Dephospho-CoA kinase is the enzyme that catalyses the last step of coenzyme A synthesis, and a bacterial form was the target here. The site was mostly helical, with a few loop residues, and mixed hydrophobic side chains with charged ones.

Target sequence: MSCDMASIPLHSNILSKKCKFCKRSSNWPAGVIGLTGGIASGKSTVGRMLSEQDFPVIDTDRLAKEVVEPGKPALEELVRAFGREILTGNKTLDRRRMLEVILTDADARQLAEKIIHPRVFKRMDQILQHLAASGDNIVIVEVPLLFEAGWQDMFDYVVTVLTHESLCVKRLIKCKEISRDTAYKWIAIQIPQEVKAGRSDYVIHNNAGLDELRIKVNDLAKVLRHL

The binder was a nanobody, numbered sequentially along its chain rather than by an antibody scheme.

Starting sequence: QVQLVETGGGLVQPGGSLRLSCTASGFTLSVSNSHWVRQAPGKGLEWLSSILASDGEISYADSVKGRFTISRDNAKNTLYLQMNSLQPDDTAVYFCARLVIFLASDYMDYWGQGTQVTVSS

In silico complex, binder last:
């Protein structure tokens, strides 16, 4: 789904706007906060620190993986649509193969998204309604490629974690075992940090150690509690 | 076979204009985020502009805003960069790049080989 201007929307659903996540439900917590950051920025560390301060955190990548687990209806529909070639030897979704299929065919991309997005949204909606009913007013939703996927309008508030390019490169080389040239390409193909900062409601600069990051997350937590 | 081929580079005088094209084969441009990136001699990669697959939203680096225009023609599977008011510091190899995203977390990137733009008297 996704949305060049000529083919809006994702999705979308969509009859409505670009996607189902754009529609806020009155049964959700008062603040649904998107948390993102560039590749290797440390956004998952920020999410963990917020969770330690009793903010519920929803991980959209984990949620998307859960809805396509073996035995789930979405995986069965994907196999029916695209063949068993999209499965690994362990009968799980081969995400790389799925990317290759949607790369060459816009209709395949739309079909895959029509199968998966409603289920991710339904799970998200259920979780958000449950948290609101339990009395949680602020919920953090982690989205790795929030701006790149065009999901920014789904959230009441967007927090972005930014890190100096040189630090991101070091982390990518060490943790992902990729070349320096590949790391620089991955960074250059994302929406740059300055653009993300201008589109965010709050920015955390993660350029020092964990102690300094925790102080900045404590400051963010204070802001979030008064939304 | 996935290929991105940039064309339209060359030598131009300061203040001049060029239009770069990037033609894709082996994949569909509309399913991916589209990017122009450049590398000046002895420098790192500099992002210039993007069009998102999701909603067609366009963004530009401050260094080129107002001078460069990104566009695409999905029927021709071609991405364009119109470059006006070129200055010597725009001299670089210009790359077309594509990012295919799935579920806001899985991705593949593809890069062309680049086309040289030289701005010189």

All structures and binding outcomes below were predicted by computation, and none was measured in an experiment.

## Mutant 1: Y107P

Binder Y107, in CDR3, rested against target L145. Replacing it with proline was predicted to weaken binding. Proline still reached L145, but its small ring probably covered less hydrophobic surface, and it may have strained the loop.

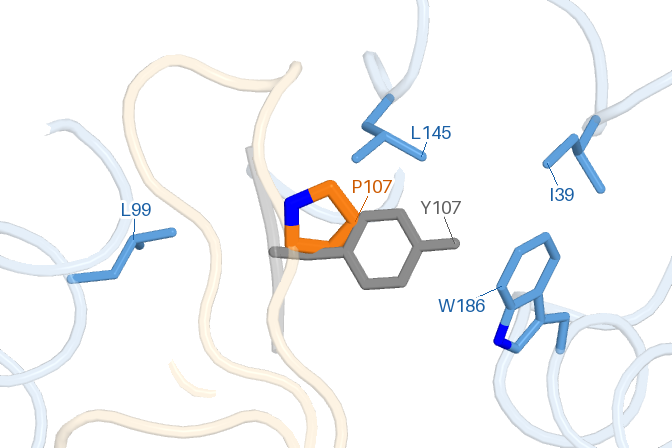
Y107P, with the old side chain in gray, the new one in orange, and target I39, L99, L145 and W186 in blue. These views use one predicted model apiece and draw its polar contacts as dashes; a bond that most other predictions lack is treated as absent in the text.

## Mutant 2: Y107W

The same tyrosine beside target L145 became tryptophan. This replacement was predicted to strengthen binding, and the mutant became the working design. W107 kept L145 and added target W186, although binder L52 lost its packing against target I191. The broader ring probably filled this hydrophobic patch better.

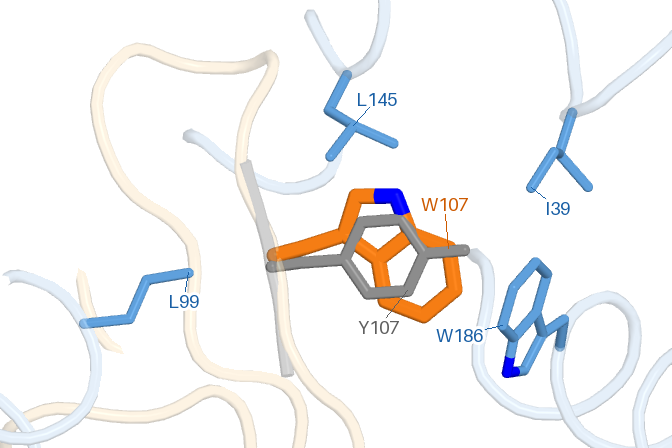
Y107W among target I39, L99, L145 and W186.

## Mutant 3: H35M

In CDR1, H35 lay against target I189 and hydrogen-bonded to its backbone. Methionine strengthened predicted binding and joined W107 in the working design. It kept the packing without the hydrogen bond, while binder S59 gained a hydrogen bond to target R199 and binder D109 met I189. A flexible, nonpolar chain may have fitted here more easily than a rigid ring.

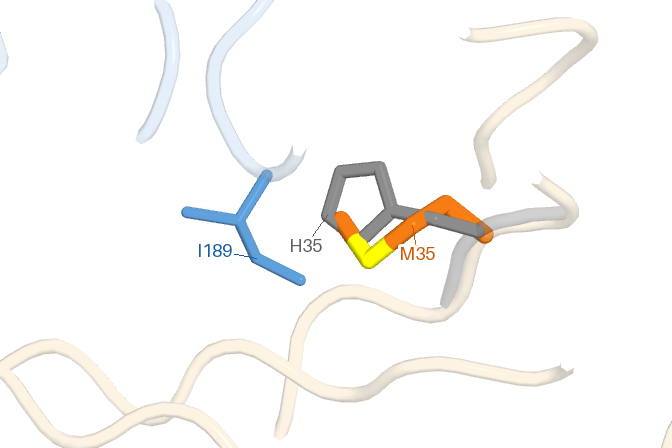
H35M beside target I189.

## Mutant 4: A97D

A97, at the base of CDR3, only grazed target I189. With aspartate there, binding was predicted to weaken sharply. No reliable model of the complex emerged, so new contacts could not be assigned. One possible cause was the cost of burying a charge in a tight space.

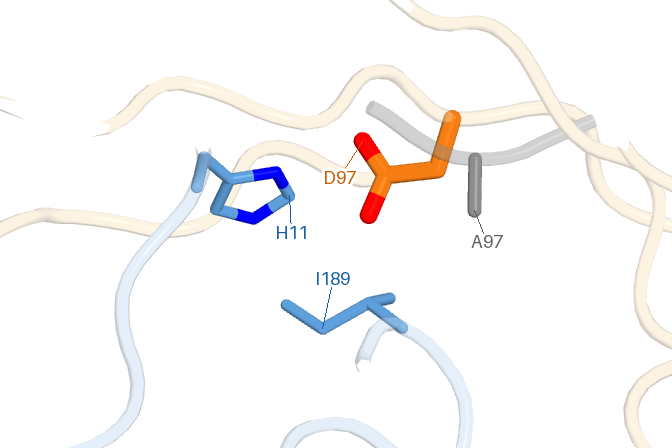
A97D with target H11 and I189.

## Mutant 5: F102V

The CDR3 residue F102 sat among target M98, L99, I102 and I116. Exchanging it for valine was predicted to weaken binding. Valine retained only L99 and I102 of that group, and nearby binder contacts with target D61 were rearranged. The shorter side chain apparently could not span the hydrophobic cluster.

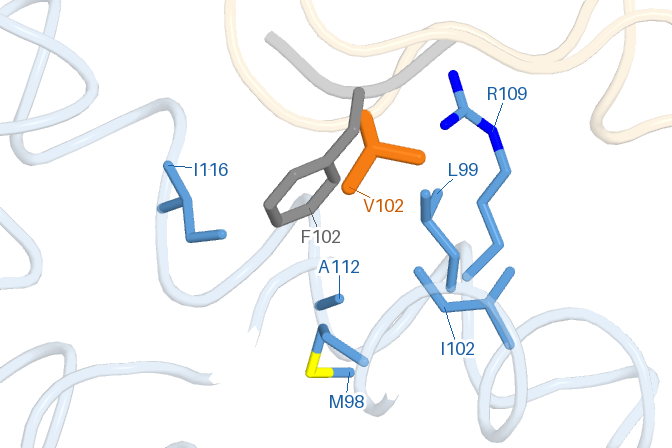
F102V facing target M98, L99, I102 and I116.

## Mutant 6: T28D

T28 in CDR1 formed hydrogen bonds with the backbone of target L103 and T104. Aspartate left predicted binding about the same and was not adopted. Both bonds gave way to a contact with target A106, suggesting that they contributed little or that the new contact compensated.

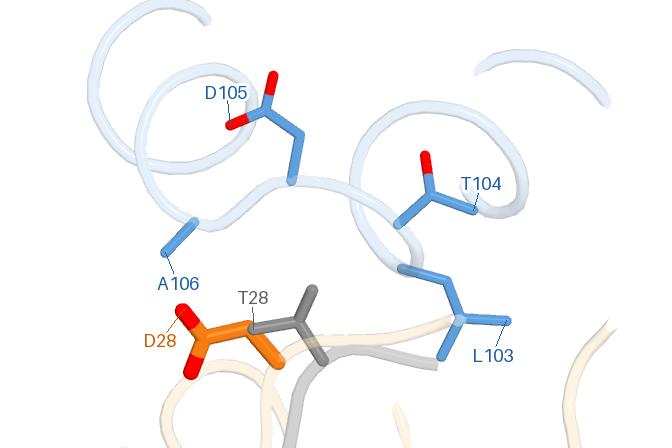
T28D alongside target L103, T104, D105 and A106.

## Mutant 7: F27W

The neighbouring CDR1 residue, F27, leaned on target L103. Enlarging it to tryptophan made no appreciable difference to predicted binding, so the working design kept phenylalanine. W27 touched target T104 as well as L103, but the extra ring area seemed to bring little benefit.

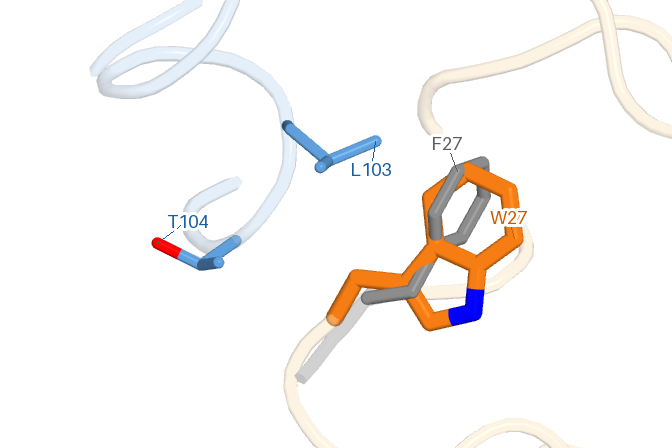
F27W next to target L103 and T104.

## Mutant 8: M35H+S54A+D109Y

This mutant altered all three CDRs. Binder M35 and D109 both contacted target I189, D109 also hydrogen-bonded to target W186, and S54 in CDR2 skimmed target A149 and G150. Together, the replacements were predicted to weaken binding.

H35 recovered its backbone hydrogen bond, Y109 kept the aspartate's contacts and added packing against W186, and A54 stayed peripheral. Among other shifts, the bond from binder S59 to target R199 disappeared. Undoing H35M probably contributed, given mutant 3, but the other two effects could not be separated.

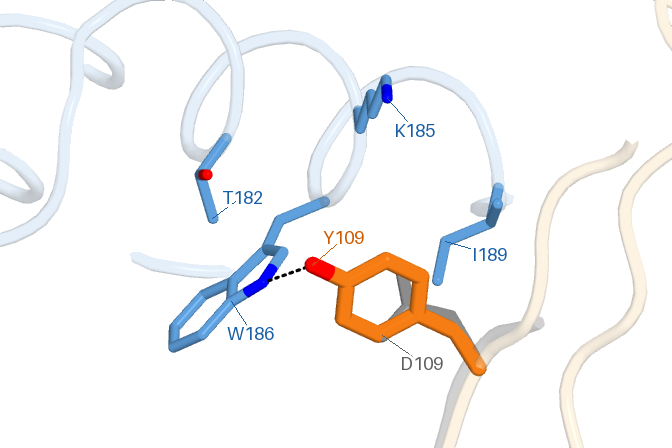
D109Y with target T182, K185, W186 and I189.

## Mutant 9: M35Y+L52Y+E57H

Binder M35 lay against target I189. In CDR2, L52 brushed target F147, E148 and I191, and E57 formed a salt bridge with target R199. Predicted binding weakened greatly when all three were replaced.

Y35 still met I189 and Y52 made little contact, while H57 lay against target N13 and I14 instead of R199. Hydrogen bonds from binder S59 to R199 and from binder N33 to target E148 also vanished. Loss of the charge pair, crowding by two new tyrosines, or both could have been responsible.

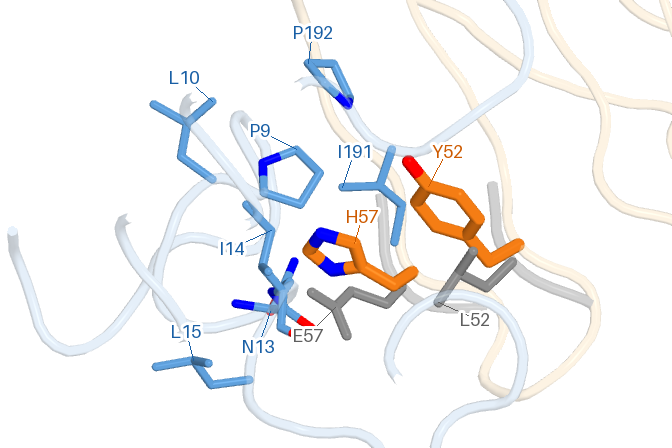
E57H and L52Y with target N13, I14, I191 and P192.

## Mutant 10: V31Q

V31 in CDR1 touched target L103, A106 and R109, and its backbone hydrogen-bonded to R109. Binding was predicted to hold roughly steady with glutamine, which was not carried forward. Q31 kept only A106, and binder T28 lost its bond to target T104. New packing by binder V100 and D106 may have offset these losses.

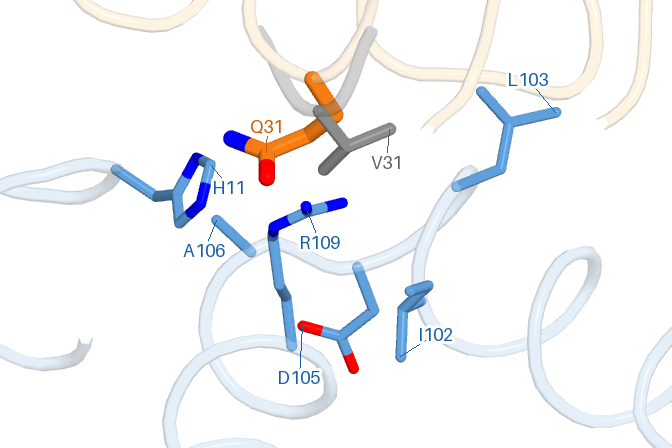
V31Q near target L103, A106 and R109.

## Mutant 11: S105E

S105 in CDR3 hydrogen-bonded to target D61 and nestled against both D61 and target P144. Glutamate was predicted to weaken binding. It touched the same two residues but lost the hydrogen bond and put a negative charge beside D61, making repulsion the likely cause.

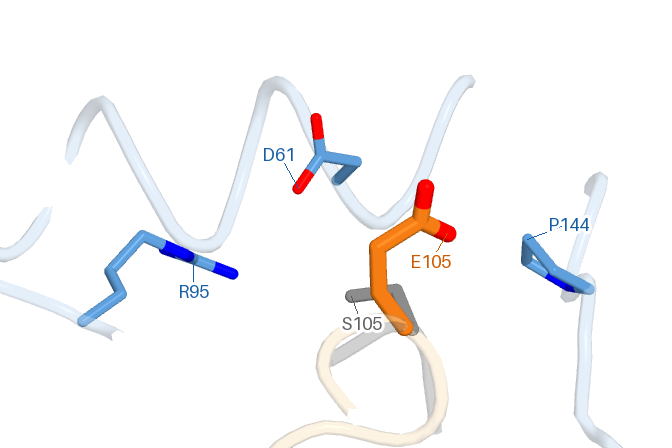
S105E with target D61, R95 and P144.

## Mutant 12: M35F

Binder M35, in contact with target I189, was changed to phenylalanine. The prediction was for weakened binding. F35 still met I189, but binder L99 lost contact with target E148. Since both histidine and phenylalanine fared worse than methionine, flexibility or shape probably mattered more than hydrophobicity alone.

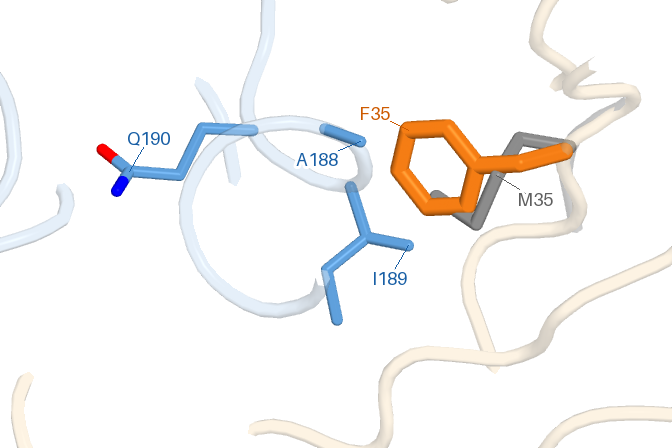
M35F beside target A188, I189 and Q190.

## Mutant 13: S30T+L52W+D109T

S30 in CDR1 lay at the fringe of target A106, and binder L52 made only light contact with target F147, E148 and I191. Binder D109 hydrogen-bonded to target W186 and touched target I189. This combination was predicted to weaken binding severely.

T30 remained marginal, W52 pressed against I191, and T109 kept I189 but lost the bond to W186. Binder N33 and S59 lost their hydrogen bonds, as in mutant 9. Both mutants put a large ring at position 52, which may have displaced its neighbours, though no single replacement tested this.

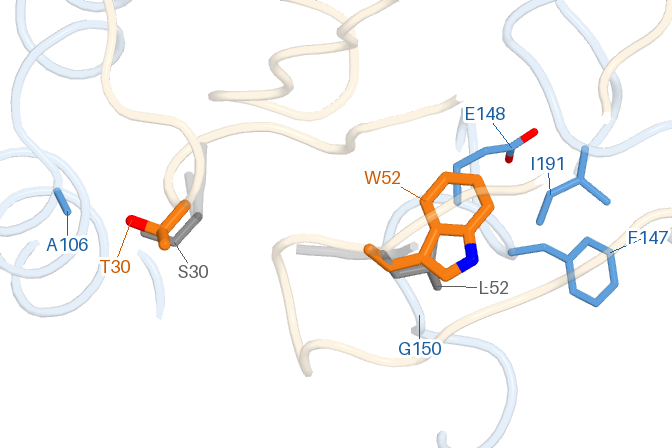
L52W and S30T with target A106, F147, E148 and I191.

## Mutant 14: D55F+E57Q+W107I

In CDR2, D55 scarcely reached target K18, while E57 paired with target R199. Binder W107 contacted target I39, L145 and W186. Replacing the three weakened predicted binding by a wide margin.

F55 only grazed target G150, Q57 traded the salt bridge for a hydrogen bond to target Q152, and I107 hardly reached target L99 and L145. A charge pair and a well-filled hydrophobic patch were lost together, and either might explain much of the decline.

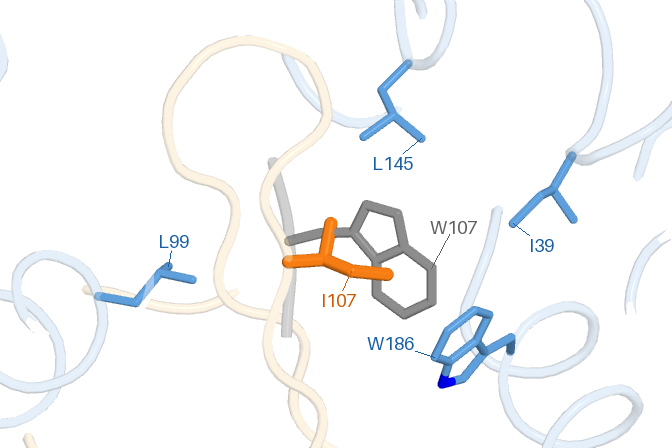
W107I among target I39, L99, L145 and W186.

## Mutant 15: F27L+V100L+A104P

Binder F27 rested on target L103. In CDR3, V100 touched target I102, and A104 sat loosely near target P144, L145 and W151. The three replacements were predicted to strengthen binding and entered the working design.

L27 kept the contact with target L103, L100 spanned target L99, I102 and L103, and P104 fitted against target V143, P144 and W151. Among other shifts, binder F102 gained target A112 and E113 but lost M98. Fuller packing and a stiffer CDR3 were plausible reasons, although the gain could only be credited to the set.

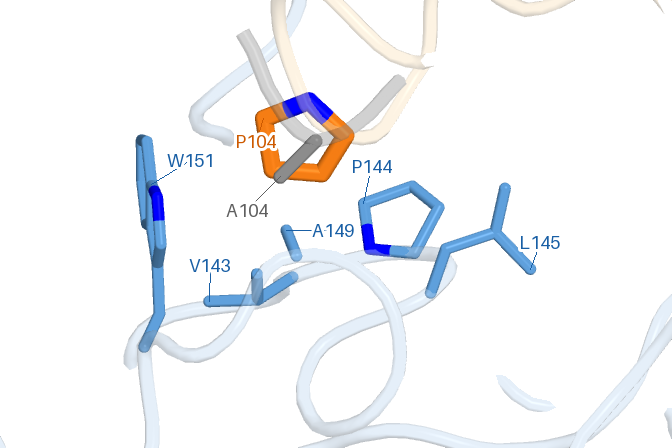
A104P with target V143, P144, L145 and W151.

## What the predictions favored

The best design overall was mutant 15, which carried F27L+H35M+V100L+A104P+Y107W and was predicted to bind far more strongly than the starting nanobody.

Final sequence: QVQLVETGGGLVQPGGSLRLSCTASGLTLSVSNSMWVRQAPGKGLEWLSSILASDGEISYADSVKGRFTISRDNAKNTLYLQMNSLQPDDTAVYFCARLLIFLPSDWMDYWGQGTQVTVSS

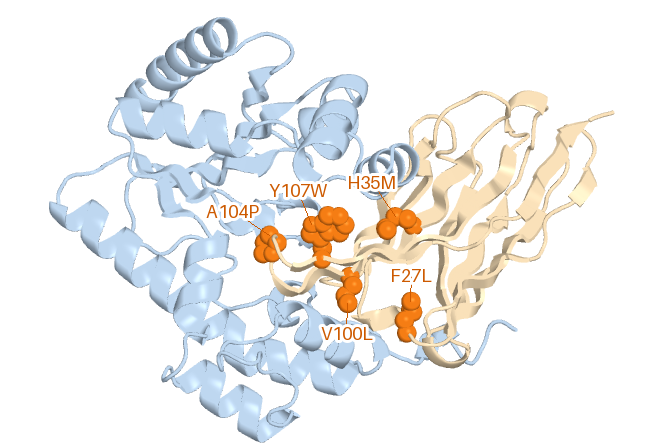
The final complex, with the target in pale blue, the binder in pale orange, and side chains that differ from the start as orange spheres.

CDR3 carried much of the modelled interface. The predictions favored large aromatic side chains at two binder positions: tryptophan at 107, against target I39, L145 and W186, and phenylalanine at 102, against target I102 and I116. Binder L100 and P104 added nonpolar packing and were favored as a group with L27. At binder position 35, flexible methionine suited target I189, whereas single replacements at 27, 28 and 31 made little difference.

Around this hydrophobic core, the favored designs kept a small hydrogen-bonding residue at binder position 105, facing target D61. They also kept binder E57 paired with target R199 and binder D109 bonded to target W186, although neither was tested alone. The predictions argued against smaller side chains at binder positions 102 and 107, rings at 35, negative charge at 97 or 105 and, less certainly, bulky aromatics at 52.